Fitting a nanobody to a bacterial DUF1491 family protein

A protein surface that mixes charged and oily side chains poses an awkward problem. Covering the oily groups is favorable, but covering a charge strips away its water, a cost the binder must repay with a suitable partner. The target here, a bacterial DUF1491 family protein, offers such a surface, and the binder is a 124-residue nanobody.

Target sequence: MTDDRIPTEIWVTAVMRQCMTKGIPVTVAHKGAIAAGTVMVKIFVQGQGCKLLNQSRDENGNLGWMDIFDGSLVEERKADDYIRRTTSRDPDIWVVEVEDKSGANPFEGKVF

Starting nanobody: DVQLVESGGGLVQPGGSLRLSCAYSGSTSGIEELDWYRQAPGKERELVAGIERNDETGADSTNYADSVKGRFTISRDSAKNTVYLQMNSLKPEDTAVYYCNAEVEIRRRAYDYWGQGTQVTVSS

Modelled complex:
């Protein structure tokens, strides 16, 4: 909370525009809370599988991303099942999907 | 960790039935989903059926591969820590090693645990 964080909707919209400019397919799979929802990113790496990153803070409180499958690429069904369970339990989260052969997180930031 | 042990595989004629069991044990409170997968020789492992509790309804939610819908039924008995796969109207293309899988959430990460597999052979 040290940074003046813009509303989550504005942040997601900005990142989606950047993806579109770069030709990276992007969509909002689940719309969360406008102001303060956290973000989960599904990264579909064509031909290899899915990475799923959840916005989180480390032990020092620094904002970053937790790799849900701990560095593994999983079949899309596994990622989608996790997303469905998570959004059912917490509808305030945002889920953004990208397709990118590099596997890069369009939101950037440290992966824990 | 979760340990999974499959049983109930065997040889059966086309049109026959088998019931597979998967006993799970260990740290089972974190299990989010229990699945049956299968792998035929030379093919990739594929989902057959999955079962999880639907938080909205409190009931189990099931899903099936198109190739087995209407023939296979997944169920579980939480009191016995066992998930079942009832396989009816078996076909030669159902021949595979069947694996039980548990997806477990531990400290907000998801982990997969696998059994050793049980062979199902459908042959005339």
């Amino acid at each position: 909370m040290t940074d003046d964080r813009i509303p989550t909707e504005i942040w997601v919209t900005a990142v989606m525009r950047q993806c579109m400019t770069k030709g990276i397919p992007v969509t909002v799979a689940h719309k969360g809370a406008i102001a303060a929802g956290t973000v989960m990113v599904k990264i579909f790496v064509q031909g290899q599988g899915c990475k799923l990153l959840n916005q989180s803070r480390d032990e020092n409180g620094n904002l970053g991303w937790m790799d849900i499958f701990d560095g593994s690429l999983v079949e899309e069904r596994k990622a989608d099942d996790y997303i469905r369970r998570t959004t059912s339990r917490d509808p305030d989260i945002w889920v953004v999907e990208v397709e990118d052969k590099s596997g890069a997180n369009p939101f950037e930031g440290k992966v824990f | 960790d979760v340990q999974l042990v499959e049983s109930g595989g065997g040889l059966v004629q086309p049109g026959g039935s088998l019931r597979l069991s998967c006993a799970y044990s260990g740290s089972t409170s974190g299990i989010e989903e229990l699945d049956w997968y299968r792998q035929a020789p030379g093919k990739e492992r594929e989902l057959v059926a999955g079962i999880e509790r639907n938080d909205e309804t409190g009931a189990d939610s099931t899903n099936y591969a198109d190739s087995v819908k209407g023939r296979f039924t997944i169920s579980r008995d939480s009191a016995k820590n066992t998930v079942y796969l009832q396989m009816n109207s078996l076909k030669p293309e159902d021949t595979a090693v069947y694996y039980c899988n548990a997806e477990v959430e531990i400290r907000r990460r998801a982990y997969d645990y696998w059994g050793q597999g049980t062979q199902v052979t459908v042959s005339s």

Residues are numbered sequentially along each chain, without an antibody numbering scheme, and CDR1 to CDR3 are the nanobody's variable loops. All structures and outcomes here are computed, and none has been confirmed by experiment. Each mutant is made from the baseline, the best design so far, and compared with it. The starting nanobody has no reliably predicted position on the target, so its residues have no assignable contacts.

The first mutant, D112F, replaces an acid in the binder's CDR3 with an aromatic ring. The predicted effect is negative. Its placement is also uncertain, so contacts offer no explanation, and the edit is dropped.

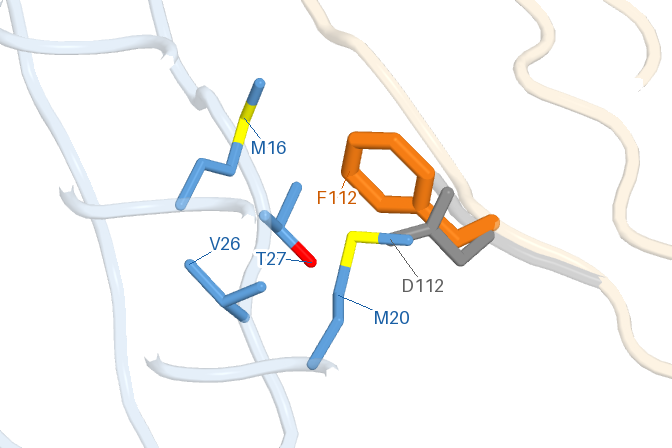
D112F near target M16, M20, V26 and T27, with the old binder laid onto the new pose; in close-ups the old side chain is gray, the new one orange and target residues blue. These views use one predicted model apiece and draw its polar contacts as dashes; the discussion ignores those that don't recur across predictions.

The next mutant combines D35N in CDR1 with R108K, Y111L and D112E in CDR3, removing one charge and reshaping three side chains. It comes out behind in the prediction. The pose stays unsettled, and no single edit can be blamed.

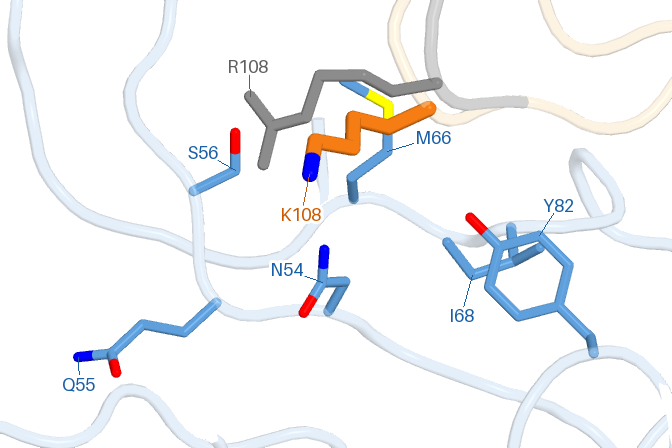
R108K with target N54, Q55, S56, M66, I68 and Y82.

R109T trades a long, positive CDR3 side chain for a short, neutral one. This mutant is less likely to bind, by the model, and has no dependable interface to inspect.

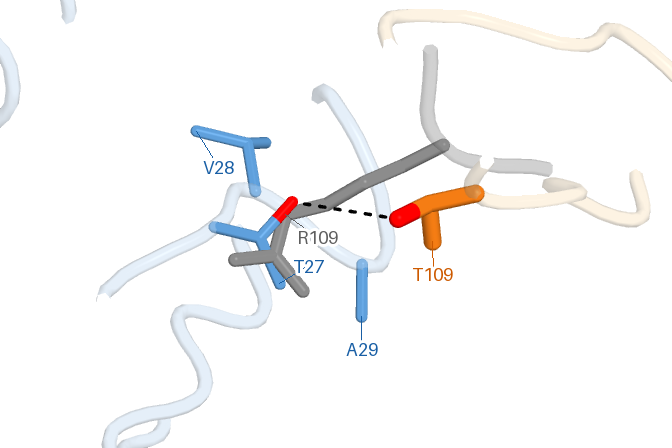
R109T near target T27, V28 and A29, with the old binder laid onto the new pose.

At the base of CDR3, N101F puts a bulky ring in place of a small amide. It falls behind in the prediction, and the nanobody still finds no definite site.

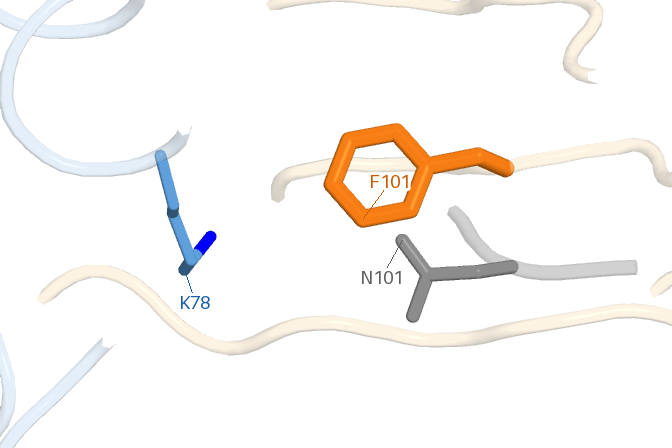
N101F with target K78.

R109K keeps the positive charge but exchanges arginine's flat guanidinium group for an amine. The predicted effect is negative, again without a trustworthy pose. Charge alone apparently does not reproduce what arginine provides.

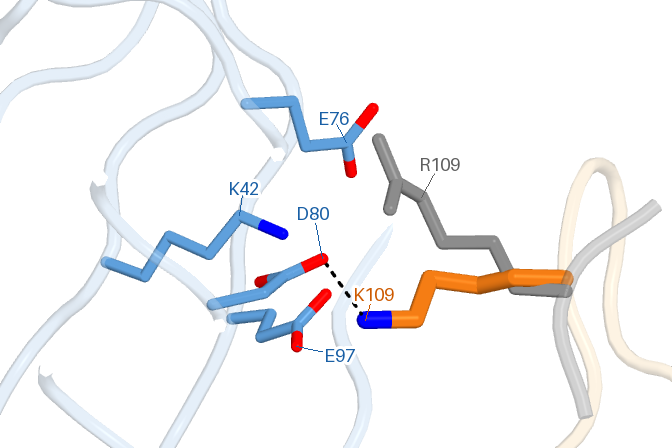
R109K near target K42, E76, D80 and E97, with the old binder laid onto the new pose.

Four acids go at once with E33P and D35L in CDR1, E56G in CDR2 and D112F in CDR3. The model rates this mutant less likely to bind. Its placement is unresolved, as is each edit's share of the loss.

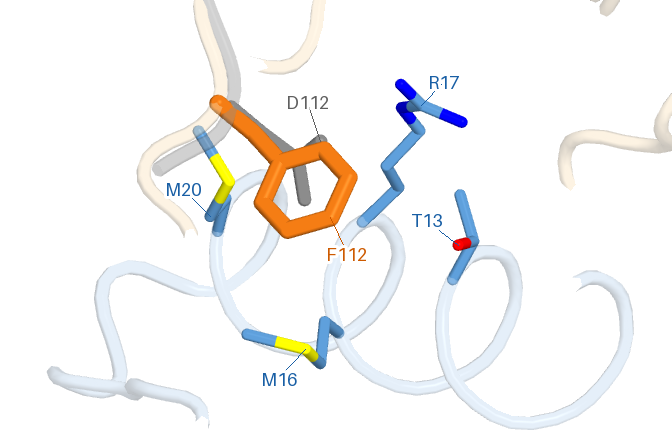
D112F near target T13, M16, R17 and M20, with the old binder laid onto the new pose.

Another mutant pairs D55Y in CDR2 with N101R, R109Q and A110V in CDR3, moving a positive charge along the loop and adding hydrophobic bulk. It comes out behind in the prediction, with no reliable contacts to show why.

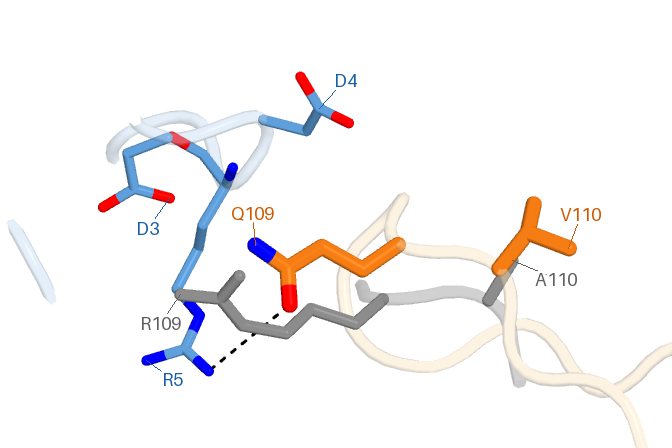
R109Q and A110V near target D3, D4 and R5, with the old binder laid onto the new pose.

R108K now appears alone, shortening a CDR3 side chain while keeping its charge. The predicted effect is negative. The pose is uncertain, but this time the loss belongs to that one edit.

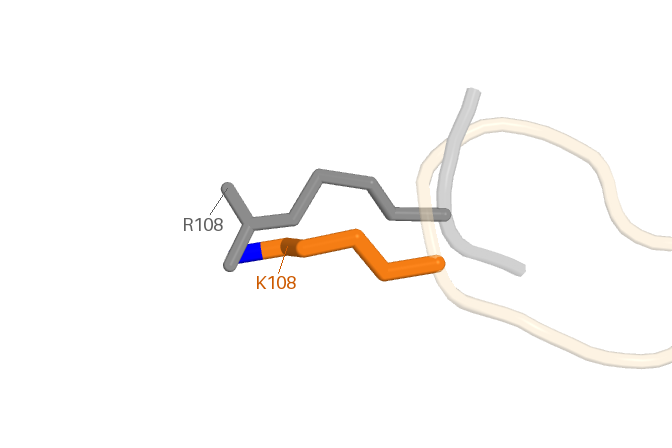
R108K with the old binder laid onto the new pose and no target residue close enough to draw.

R109D reverses the charge at the neighboring position. By the model, binding becomes less likely, and no credible interface emerges.

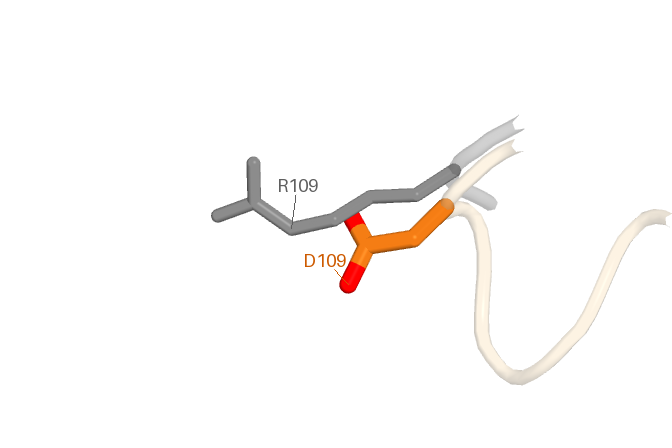
R109D with the old binder laid onto the new pose and no target residue close enough to draw.

D112Y replaces the CDR3 aspartate with a ring bearing a hydroxyl group. It finishes behind in the prediction, also without a settled pose. Neither aromatic residue tried here helps the starting sequence by itself.

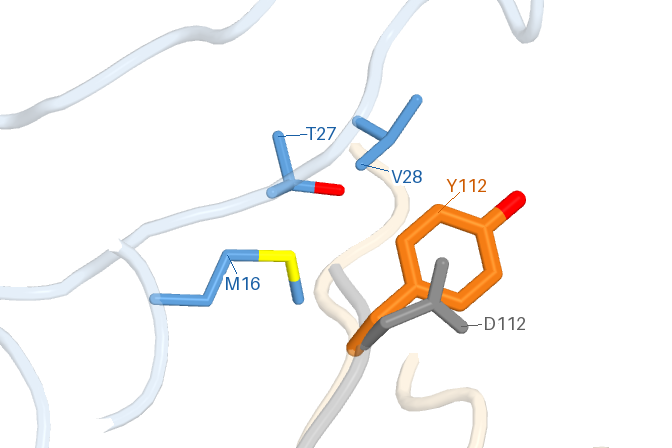
D112Y near target M16, T27 and V28, with the old binder laid onto the new pose.

In CDR2, N54D adds a negative charge with almost no change of shape. The predicted effect is about neutral. Placement remains uncertain, and the baseline stays as it is.

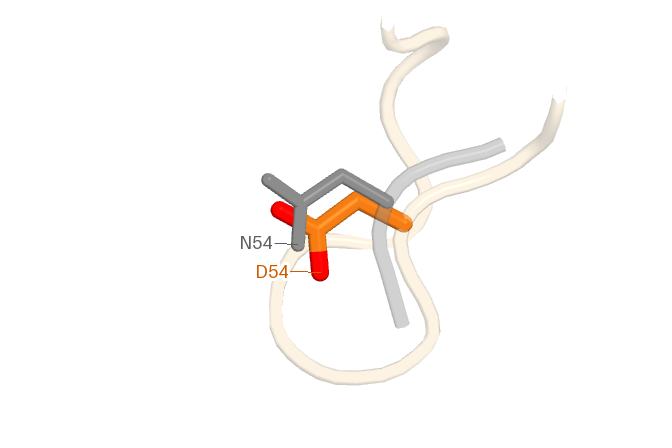
N54D, with no target residue close enough to draw.

R109N substitutes a short amide that can still form hydrogen bonds. This mutant is less likely to bind, by the model. All four single replacements of R109 have lost ground, suggesting that arginine's reach and charge matter together, although no firm pose confirms it.

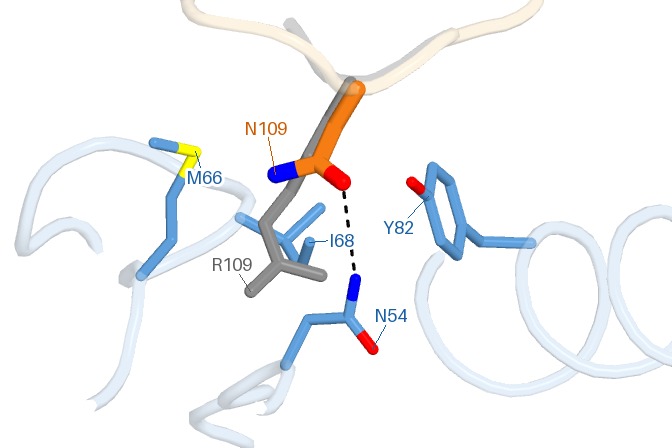
R109N near target N54, M66, I68 and Y82, with the old binder laid onto the new pose.

The next mutant carries E33Y in CDR1, G50E and D55W in CDR2, and R109V in CDR3, adding two large rings and redistributing charge. The predicted effect is negative and the pose doubtful, so the starting sequence remains the baseline.

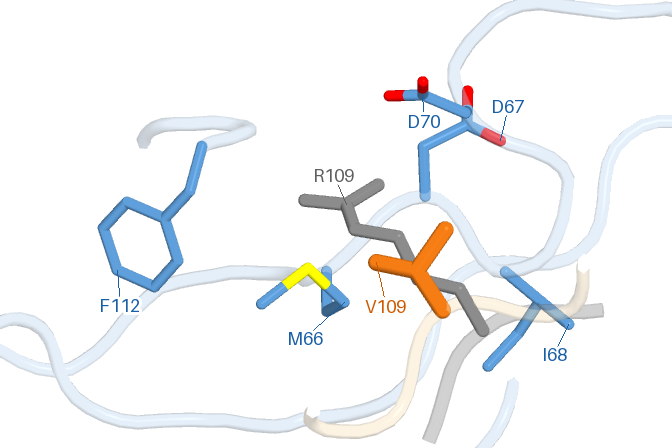
R109V with target M66, D67, I68, D70 and F112.

E103Y turns a CDR3 glutamate, so far without known partners, into tyrosine. The mutant comes out far ahead in the prediction and becomes the baseline. The nanobody now has a confident pose, with Y103 resting against target F69 and K78 and hydrogen bonding to the backbone of K78. Tyrosine plausibly suits this meeting of loop and helix because its ring can cover phenylalanine and lysine's carbon chain while its hydroxyl finds a polar partner.

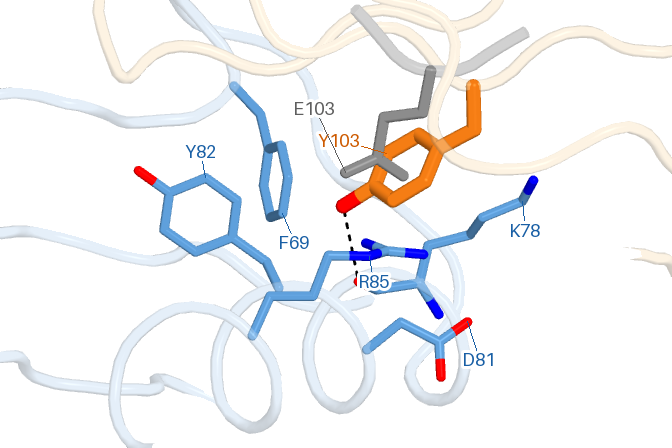
E103Y with target F69, K78, D81, Y82 and R85.

E32L changes a CDR1 glutamate that lies against R85 on the target helix and forms a salt bridge with it. The predicted effect is positive, and the edit joins Y103 in the baseline. L32 still leans on R85 and hydrogen bonds to it through the binder's backbone. Elsewhere, binder E33 and E105 lose their salt bridges to R85, E33 leaves target D81, and E105 gains a hydrogen bond to target Y82. Leucine may help by covering the arginine without crowding another acid around it, though the wider rearrangement makes the cause uncertain.

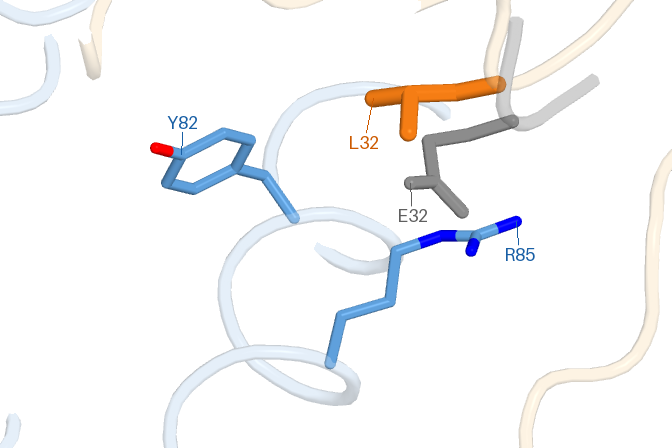
E32L with target Y82 and R85.

Y103E, E105M, A110V and D112F together rework CDR3. In the baseline, Y103 touches target F69 and K78, and E105 lies against Y82 and hydrogen bonds to it. Binder A110 contacts target F69 and Y82 and forms a backbone-to-backbone hydrogen bond with I68, while D112 forms a salt bridge with K78. The mutant is more likely to bind, by the model, and all four edits are kept.

The restored E103 forms salt bridges with target K78 and R85, though it sits near the like charge of D81. M105 only grazes Y82. V110 keeps alanine's contacts and adds packing against I68, and binder F112 settles against target F69, V74 and K78. Binder E33 gains salt bridges to K78 and R85, and R108 a hydrogen bond to target S56. Meanwhile, the hydrogen bonds from L32 to R85 and from N101 to K78 disappear, and binder E52 moves away from D81.

One reading is that the side chains swap jobs: position 112 takes over covering F69 while position 103 takes over pairing with K78. No edit can be credited separately. Since D112F alone hurt the starting sequence in the prediction, its value may depend on the surrounding residues.

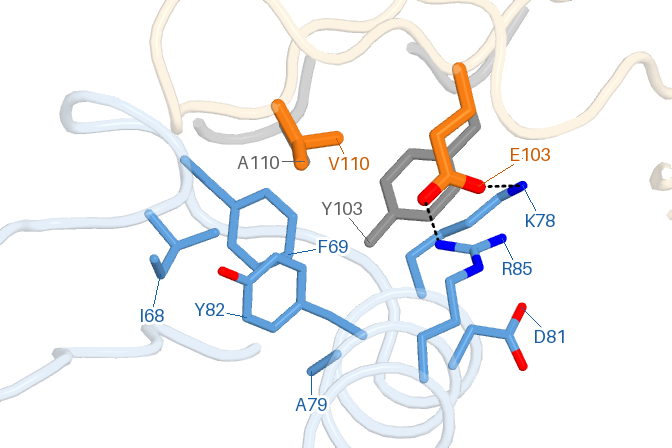
Y103E and A110V with target I68, F69, K78, A79, D81, Y82 and R85.

This last mutant is the best overall, far ahead of the start in the prediction and with a confident interface. Its net edits are E32L, E105M, A110V and D112F.

Final nanobody: DVQLVESGGGLVQPGGSLRLSCAYSGSTSGILELDWYRQAPGKERELVAGIERNDETGADSTNYADSVKGRFTISRDSAKNTVYLQMNSLKPEDTAVYYCNAEVMIRRRVYFYWGQGTQVTVSS

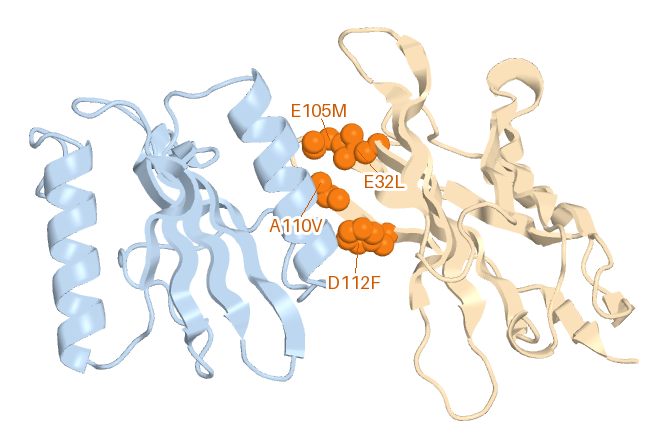
The final complex, with the target pale blue, the binder pale orange and side chains that differ from the start as orange spheres.

The predictions favor a binder that answers the target's basic helix with acids. Binder E33 reaches R77, K78 and R85, D35 pairs with R77 and K78, E52 with R84 and R85, and E103 with K78 and R85. At position 32, leucine against R85 is preferred to another acid, and target D81 is a potential source of repulsion. In the framework, Y37 hydrogen bonds to target E75 and R77, and L47 lies against R77.

Beside the helix, the models favor hydrophobic cover for target I68, F69, V74 and Y82. Binder V110 supplies it along with a backbone hydrogen bond, and an aromatic ring sits on F69 from position 103 or 112, depending on the design. Binder R108 and R109 both lie against target M66, with R109 also pairing with D70 and hydrogen bonding to the backbone of target D67 and F112. Binder Y111 adds a hydrogen bond to D70. The changes to avoid, judging from predictions on the starting sequence, are replacing either arginine, even with lysine, and introducing a lone ring at position 101 or 112.